# Nanobody swaps against a DUF2007 protein

The target is a DUF2007 domain-containing protein from Bacteroidota.

Target sequence: MEGWTCIFTTNHLHEAELIKGMLEEHQIMAITVNKQDSVYLIGEVELYVQVDEAFLAMQIINKLNRE

Starting nanobody, numbered sequentially along the chain: QVQLVESGGGVVQAGGSLRLSCAASGSLFSLLNMAWYRQAPGNVRRLVAAIFPDGGATNYEDSVRGRFTISRDNAENTVSLQMNSLKPEDTAIYYCNVMAWNRGTGFFDESWGQGTQVTVSS

Computed backbone of the complex, before any changes:
Amino acid sequence: MEGWTCIFTTNHLHEAELIKGMLEEHQIMAITVNKQDSVYLIGEVELYVQVDEAFLAMQIINKLNRE
Amino acid sequence: QVQLVESGGGVVQAGGSLRLSCAASGSLFSLLNMAWYRQAPGNVRRLVAAIFPDGGATNYEDSVRGRFTISRDNAENTVSLQMNSLKPEDTAIYYCNVMAWNRGTGFFDESWGQGTQVTVSS
């Protein structure tokens, strides 16, 4: 995807969707791409953000996950 | 943890050029999201340029686009910022930053260099 970069991957769809929701609450659009097989769940889920927001997104993720 | 050491700062006349270098030690360098930030006196630290692992995608702050070029050398574990057509407004402390996804913790491991001063005189 032009203008987008993958900031992390996970084997757990719910983890990617949770982080997507957190970013959207902070006005950062995020796209999950589920590359897992639907039967065996082999593969990865990728989270993409716009290139110009990627470092801000990563900082937000760190701040919100620090408990 | 990735340790970062910046170099290449100094004093230069407006219109001149400088090349900053950031050496990274430790982890898998080729997987690191790397950036240069800068902080002018009395201001917050702001992103200047970023470079990403996949194909070396890059991003720049609007005020430096076309004048600054970020690049990485995975064999030498360095990221560089070539700064051309420097203006007095570019005067700041420049910091190297790394963000690396840590699947085990669910955080990005963040590291900062100590900073290198760039001063552009008119």

All structures and binding outcomes here are computed predictions, with no laboratory measurement behind them.

## CDR2, CDR3 and a CDR1 methionine

What is the likely effect of N59→S in the binder's CDR2?

Likely a gain in binding. N59 rests against the target's loop residues V51 and D52, and serine keeps both contacts. A shorter polar side chain may fit more comfortably beside this loop, though the contacts alone do not explain the gain. This mutant becomes the parent, the design on which further swaps are made.

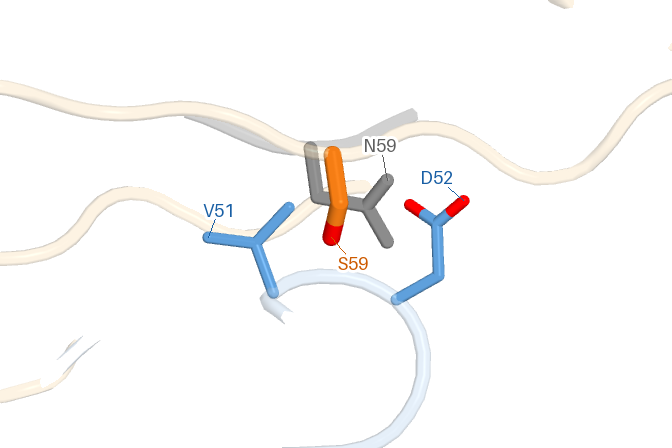
N59→S beside target V51 and D52, with the old side chain in gray, the new one in orange and target residues in blue. These views use one predicted model apiece and draw its polar contacts as dashes; the text goes by what most predictions agree on, which may be fewer bonds.

Would the binder bind better or worse after F108→I in CDR3?

Far worse, by prediction. F108 lies against the target's strand residues I7 and F8 and helix residues M58, I61 and N62, and its backbone hydrogen-bonds to N62. With isoleucine, no reliable binding arrangement emerges. Although hydrophobic, this shorter, branched side chain probably cannot span strand and helix as the ring does. The parent keeps F108.

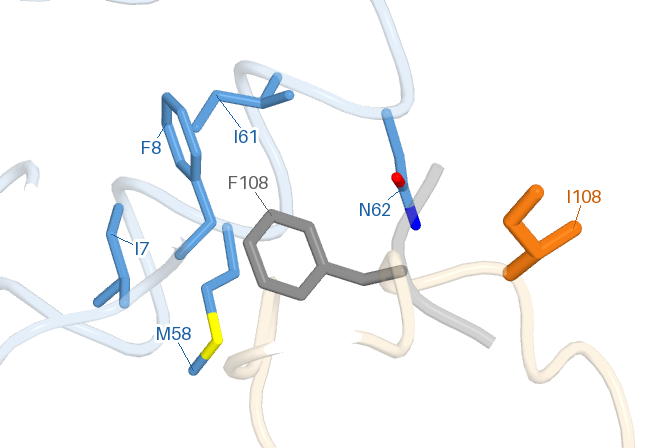
F108→I laid onto the parent's pose, with target I7, F8, M58, I61 and N62.

Is the M34→V mutant, altered in CDR1, predicted to bind more strongly?

No, it appears comparable. Methionine only grazes the target's F55, and so does valine. Exchanging one hydrophobic side chain for another seems to matter little where contact is so light. The parent stays as it is.

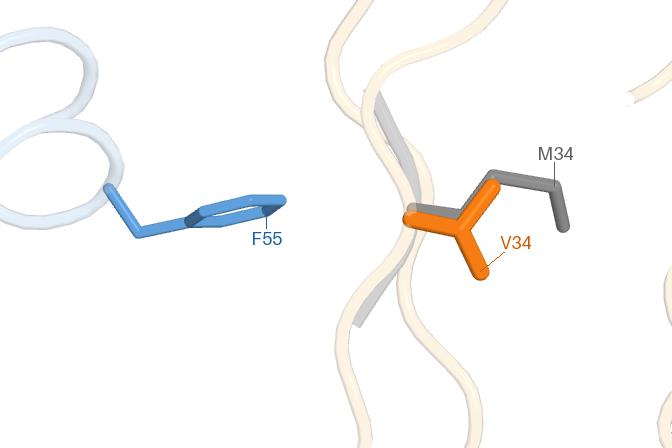
M34→V near target F55.

Would dropping the CDR3 swap F107→I from the panel mean missing a better binder?

No, predicted binding declines sharply. F107 lies along the target's helix at N62, N65 and R66, whereas the mutant cannot be placed with confidence. A flat ring can offer a broad surface even to polar side chains like these, and isoleucine presumably covers them poorly. F107 stays.

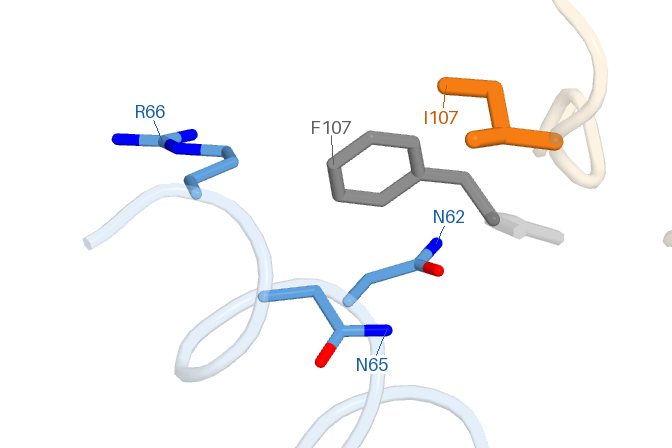
F107→I laid onto the parent's pose, with target N62, N65 and R66.

Is the W101→Y mutant, also in CDR3, worse at binding than the parent?

Yes, it is predicted to be much worse. Both side chains lean on the target's F8 and hydrogen-bond to the backbone of T9, so the local contacts do not explain the loss. Elsewhere, binder F107 loses contact with target N62 and R66, suggesting that the larger tryptophan helps hold CDR3 in shape. The swap is discarded.

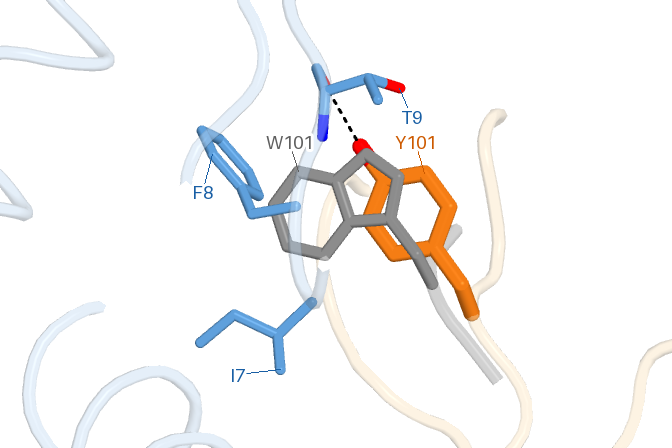
W101→Y beside target I7, F8 and T9.

## Around the target's T5, V51 and M58

How would you summarise the binding consequence of F52→L/T58→R in CDR2?

Greatly reduced predicted binding. Binder F52 contacts the target's T5, V51, A54 and F55, and leucine retains all but V51. Binder T58 brushes V51, while the long, charged arginine finds no lasting partner on the target. Both positions thus lose touch with V51, but either swap could be responsible for the decline. Neither is kept.

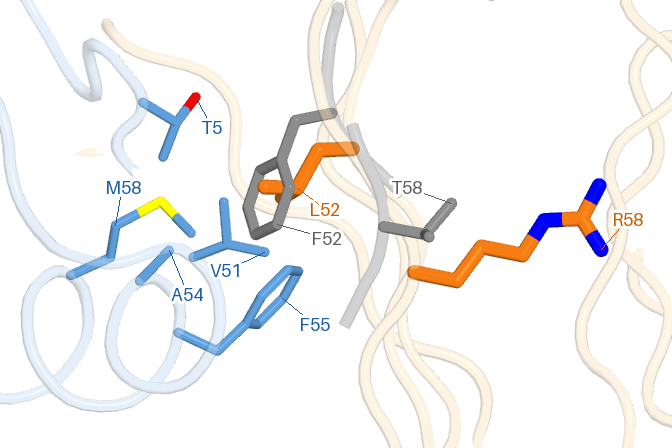
F52→L/T58→R with target T5, V51, A54, F55 and M58.

What is the likely effect of A57→Y in CDR2?

Likely a large loss in binding. Alanine just reaches the target's V51, whereas tyrosine presses on T5, V51 and A54, and the binder shifts. Its S30 gains contacts with target F8 and T10, and its L32 with I61. However, binder N33 and A35 leave target F55, and framework Y37 loses its hydrogen bond to target Q59. The bulky ring seems to buy new contacts at the cost of more valuable ones. A57 stays.

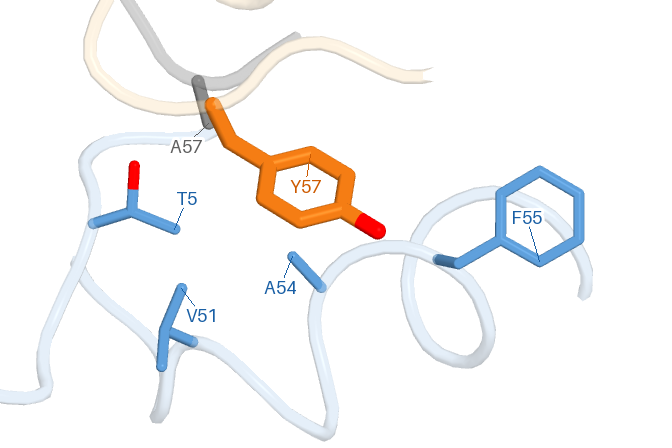
A57→Y with the parent laid onto the new pose, beside target T5, V51, A54 and F55.

Would the binder bind better or worse after F108→S?

Much worse, according to the prediction. The mutant has no dependable pose. Small, polar serine offers little to replace the ring's packing against the target's hydrophobic I7, F8, M58 and I61. It could in principle keep the backbone hydrogen bond to N62, which points to the missing side chain as the problem. The parent is unchanged.

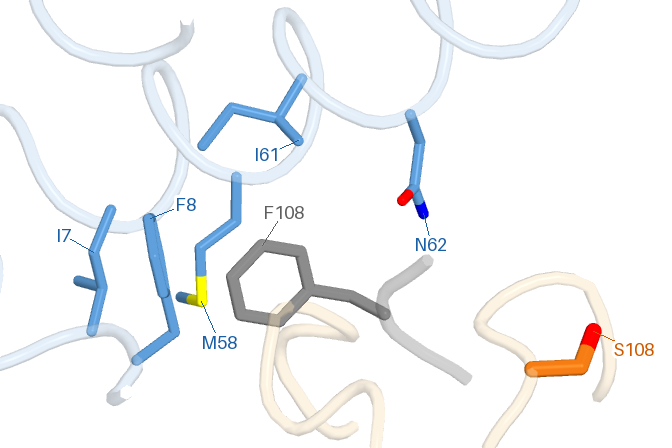
F108→S laid onto the parent's pose, with target I7, F8, M58, I61 and N62.

Is the N33→Y mutant, altered in CDR1, predicted to bind more strongly?

No, it is expected to bind far more weakly. N33 sits against F55 and M58 on the target's helix, and with tyrosine the binder's placement becomes uncertain. An aromatic ring might seem a natural partner for those hydrophobic residues, but there is probably too little room for one. N33 stays.

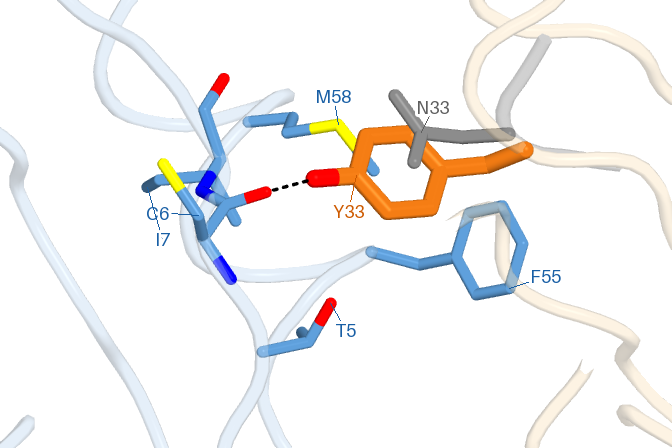
N33→Y with target T5, C6, I7, F55 and M58.

Would dropping F52→A from the panel mean missing a better binder?

Yes, it is predicted to bind better. Alanine gives up the ring's packing on the target's T5, V51, A54 and F55, and only skims T5 and V51. Meanwhile, binder N33 leaves target M58, settles against T5 and hydrogen-bonds to both T5 and the backbone of C6. Removing the ring plausibly lets this asparagine reach the strand. Leucine may have been too large to do the same, though its pairing with T58→R leaves that open. This mutant becomes the parent.

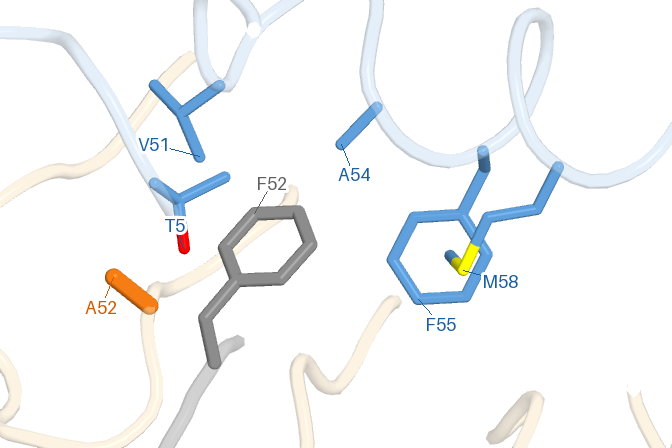
F52→A with target T5, V51, A54, F55 and M58.

## Along the target's first strand and the neighbouring helix

Is the F108→L mutant worse at binding than the parent?

Yes, its computed binding is far worse. No convincing pose remains to replace the one in which F108 bridges the target's strand and helix. Leucine is hydrophobic and branches farther from the backbone than isoleucine, yet it too falls well short. Together with serine, these swaps suggest that the site needs the ring's size and flat shape. F108 stays.

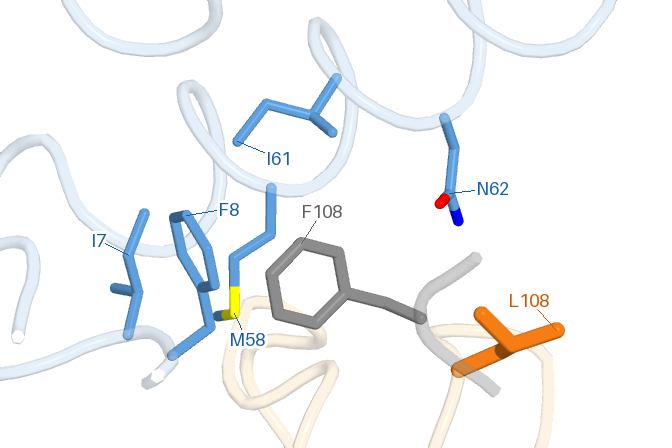
F108→L laid onto the parent's pose, with target I7, F8, M58, I61 and N62.

How would you summarise the binding consequence of M34→V/R103→K?

Enhanced predicted binding. Binder position 34 still only grazes target F55. In CDR3, R103's salt bridge with target E44 gives way to a hydrogen bond from K103 to the target's loop residue N11. Lysine keeps the positive charge in a smaller tip that may suit this loop. Since M34→V alone makes no real difference in an earlier parent, R103→K is the likelier cause, although it is not tested alone. Both swaps enter the parent.

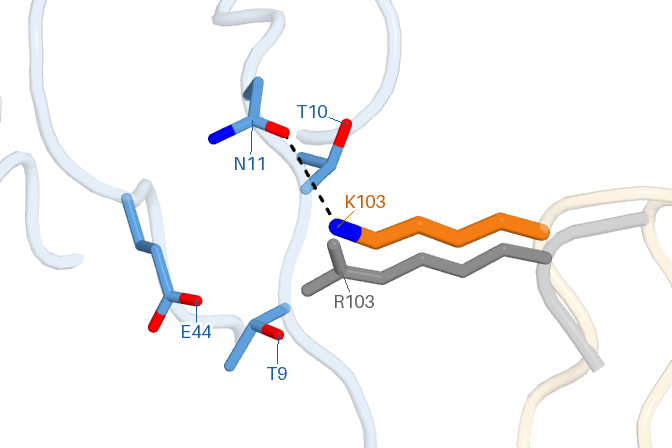
R103→K with target T9, T10, N11 and E44.

What is the likely effect of N33→H in CDR1?

Likely a steep loss in binding. Histidine keeps the hydrogen bond to target T5 and the packing on T5 and F55, and adds I7 and M58, but loses the bond to the C6 backbone. Binder K103 also switches from target N11 to E44. As with tyrosine, a ring seems to fit less well than asparagine's compact amide, despite touching more residues. The swap is discarded.

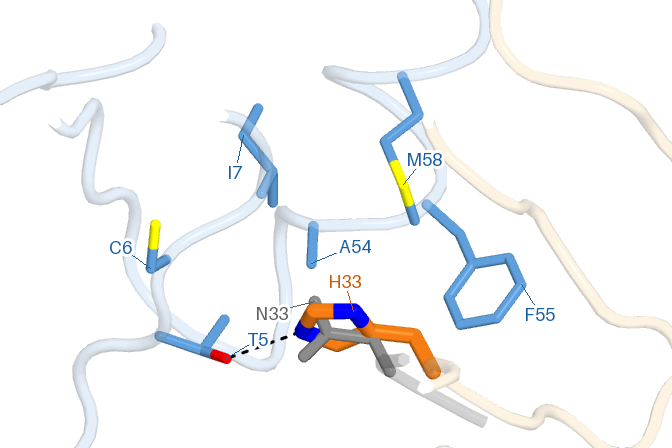
N33→H with target T5, C6, I7, A54, F55 and M58.

## The target's V51 loop and the helix beyond it

Would the binder bind better or worse after S59→N/F108→P?

Far worse, as modelled, and without a trustworthy pose. The first swap undoes the earlier gain beside target V51 and D52. The second removes the ring from target I7, M58, I61 and N62. Proline also constrains the backbone and lacks an amide hydrogen, which could disrupt the backbone bond to N62. The other F108 mutants make proline the main suspect, but both swaps may contribute. Neither is kept.

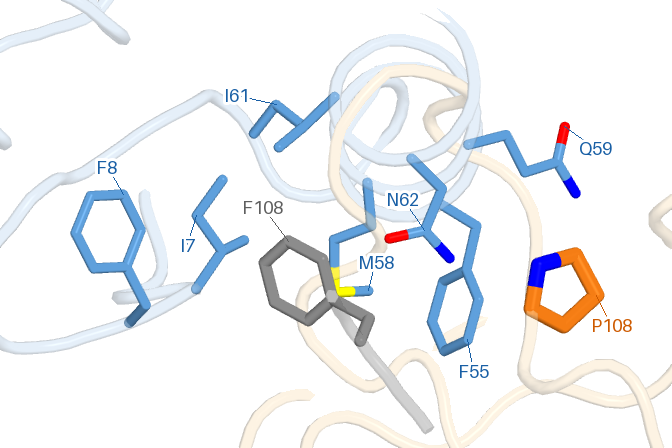
F108→P laid onto the parent's pose, with target I7, F8, F55, M58, Q59, I61 and N62.

Is the I51→L mutant, altered in CDR2, predicted to bind more strongly?

No, it is predicted to bind much more weakly. Binder I51 makes only glancing contact with target V51, yet the mutant has no well-defined placement. So slight a contact does not explain the result. Isoleucine may instead support CDR2 from within the nanobody, where the position of a branch can matter. I51 stays.

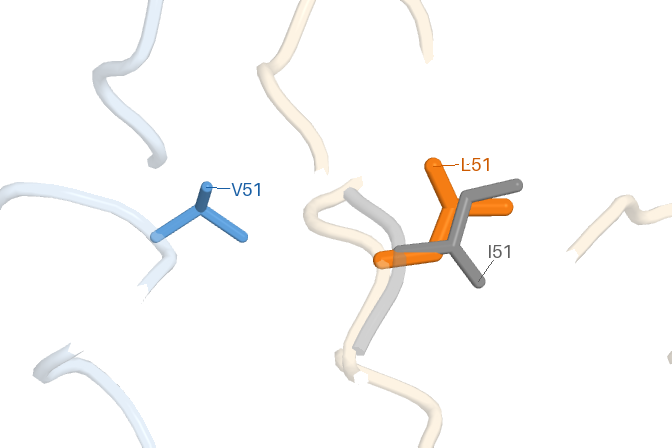
I51→L laid onto the parent's pose, near target V51.

Would dropping the CDR3 pair N97→I/M99→I from the panel mean missing a better binder?

No, expected binding falls a long way. Position 97 still meets the target's F55, and position 99 still meets F55, M58 and Q59, but binder Y37 loses its hydrogen bond to Q59. Two stiff, branched side chains may seat the helix differently, although their separate effects are unknown. The parent keeps N97 and M99.

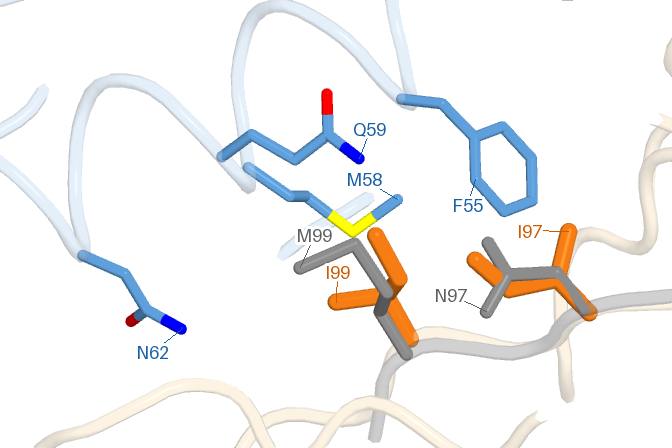
N97→I/M99→I with target F55, M58, Q59 and N62.

Is the F107→N mutant worse at binding than the parent?

Yes, far worse by prediction. Where phenylalanine covers the target's N62, N65 and R66, asparagine merely brushes the first two. The hydrogen bonds from binder Y37 to target Q59 and from binder K103 to target N11 also disappear. With both isoleucine and asparagine faring poorly, a broad ring appears to matter more than hydrophobicity alone or matching the helix's polarity. F107 stays.

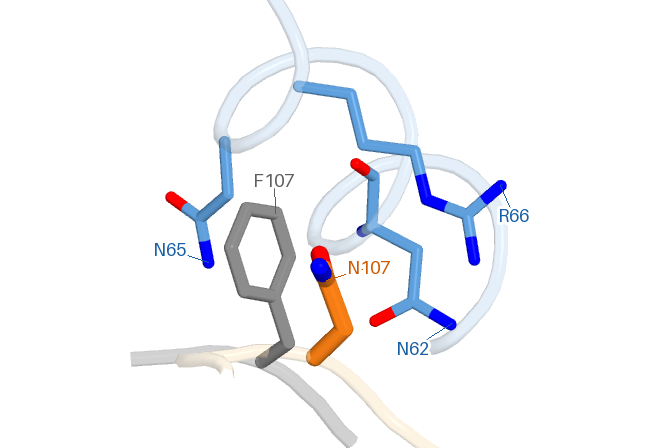
F107→N beside target N62, N65 and R66.

## The whole interface

The best design carries M34→V/F52→A/N59→S/R103→K. It has a confidently modelled interface and is predicted to bind far better than the starting nanobody.

Final sequence: QVQLVESGGGVVQAGGSLRLSCAASGSLFSLLNVAWYRQAPGNVRRLVAAIAPDGGATSYEDSVRGRFTISRDNAENTVSLQMNSLKPEDTAIYYCNVMAWNKGTGFFDESWGQGTQVTVSS

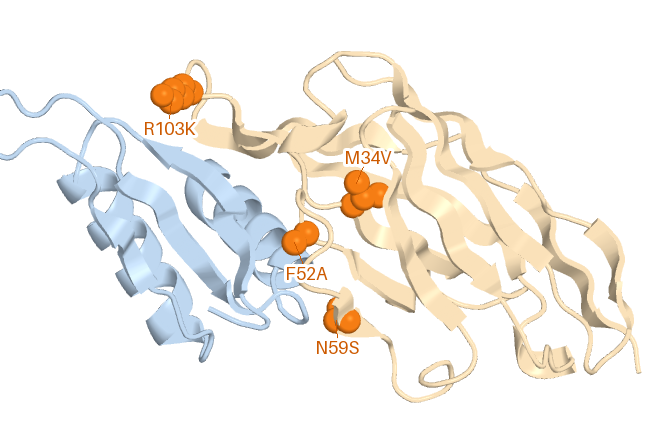
The final complex, with the target in pale blue, the binder in pale orange and side chains that differ from the start as orange spheres.

The predictions favor a binder that keeps its large CDR3 aromatics: F108 between the target's I7 and its helix at M58, I61 and N62, F107 along N62, N65 and R66, and W101 against F8. Around target F55, they favor retaining the binder's N97 and M99, tested only as a pair, alongside the small, untested A35 and A50. Framework Y37 adds a hydrogen bond to target Q59 that several poorly faring mutants lose.

Toward the target's first strand and loops, the predictions favor compact side chains and well-placed hydrogen bonds. Binder N33 bonds to target T5 and C6, A52 apparently leaves it room, and S59 sits against target V51 and D52. Binder K103, adopted together with V34, reaches target N11.

The predictions argue against replacing the CDR3 rings with smaller side chains, putting rings at binder positions 33 or 57, and assuming that a conservative swap such as I51→L is harmless because the residue hardly meets the target.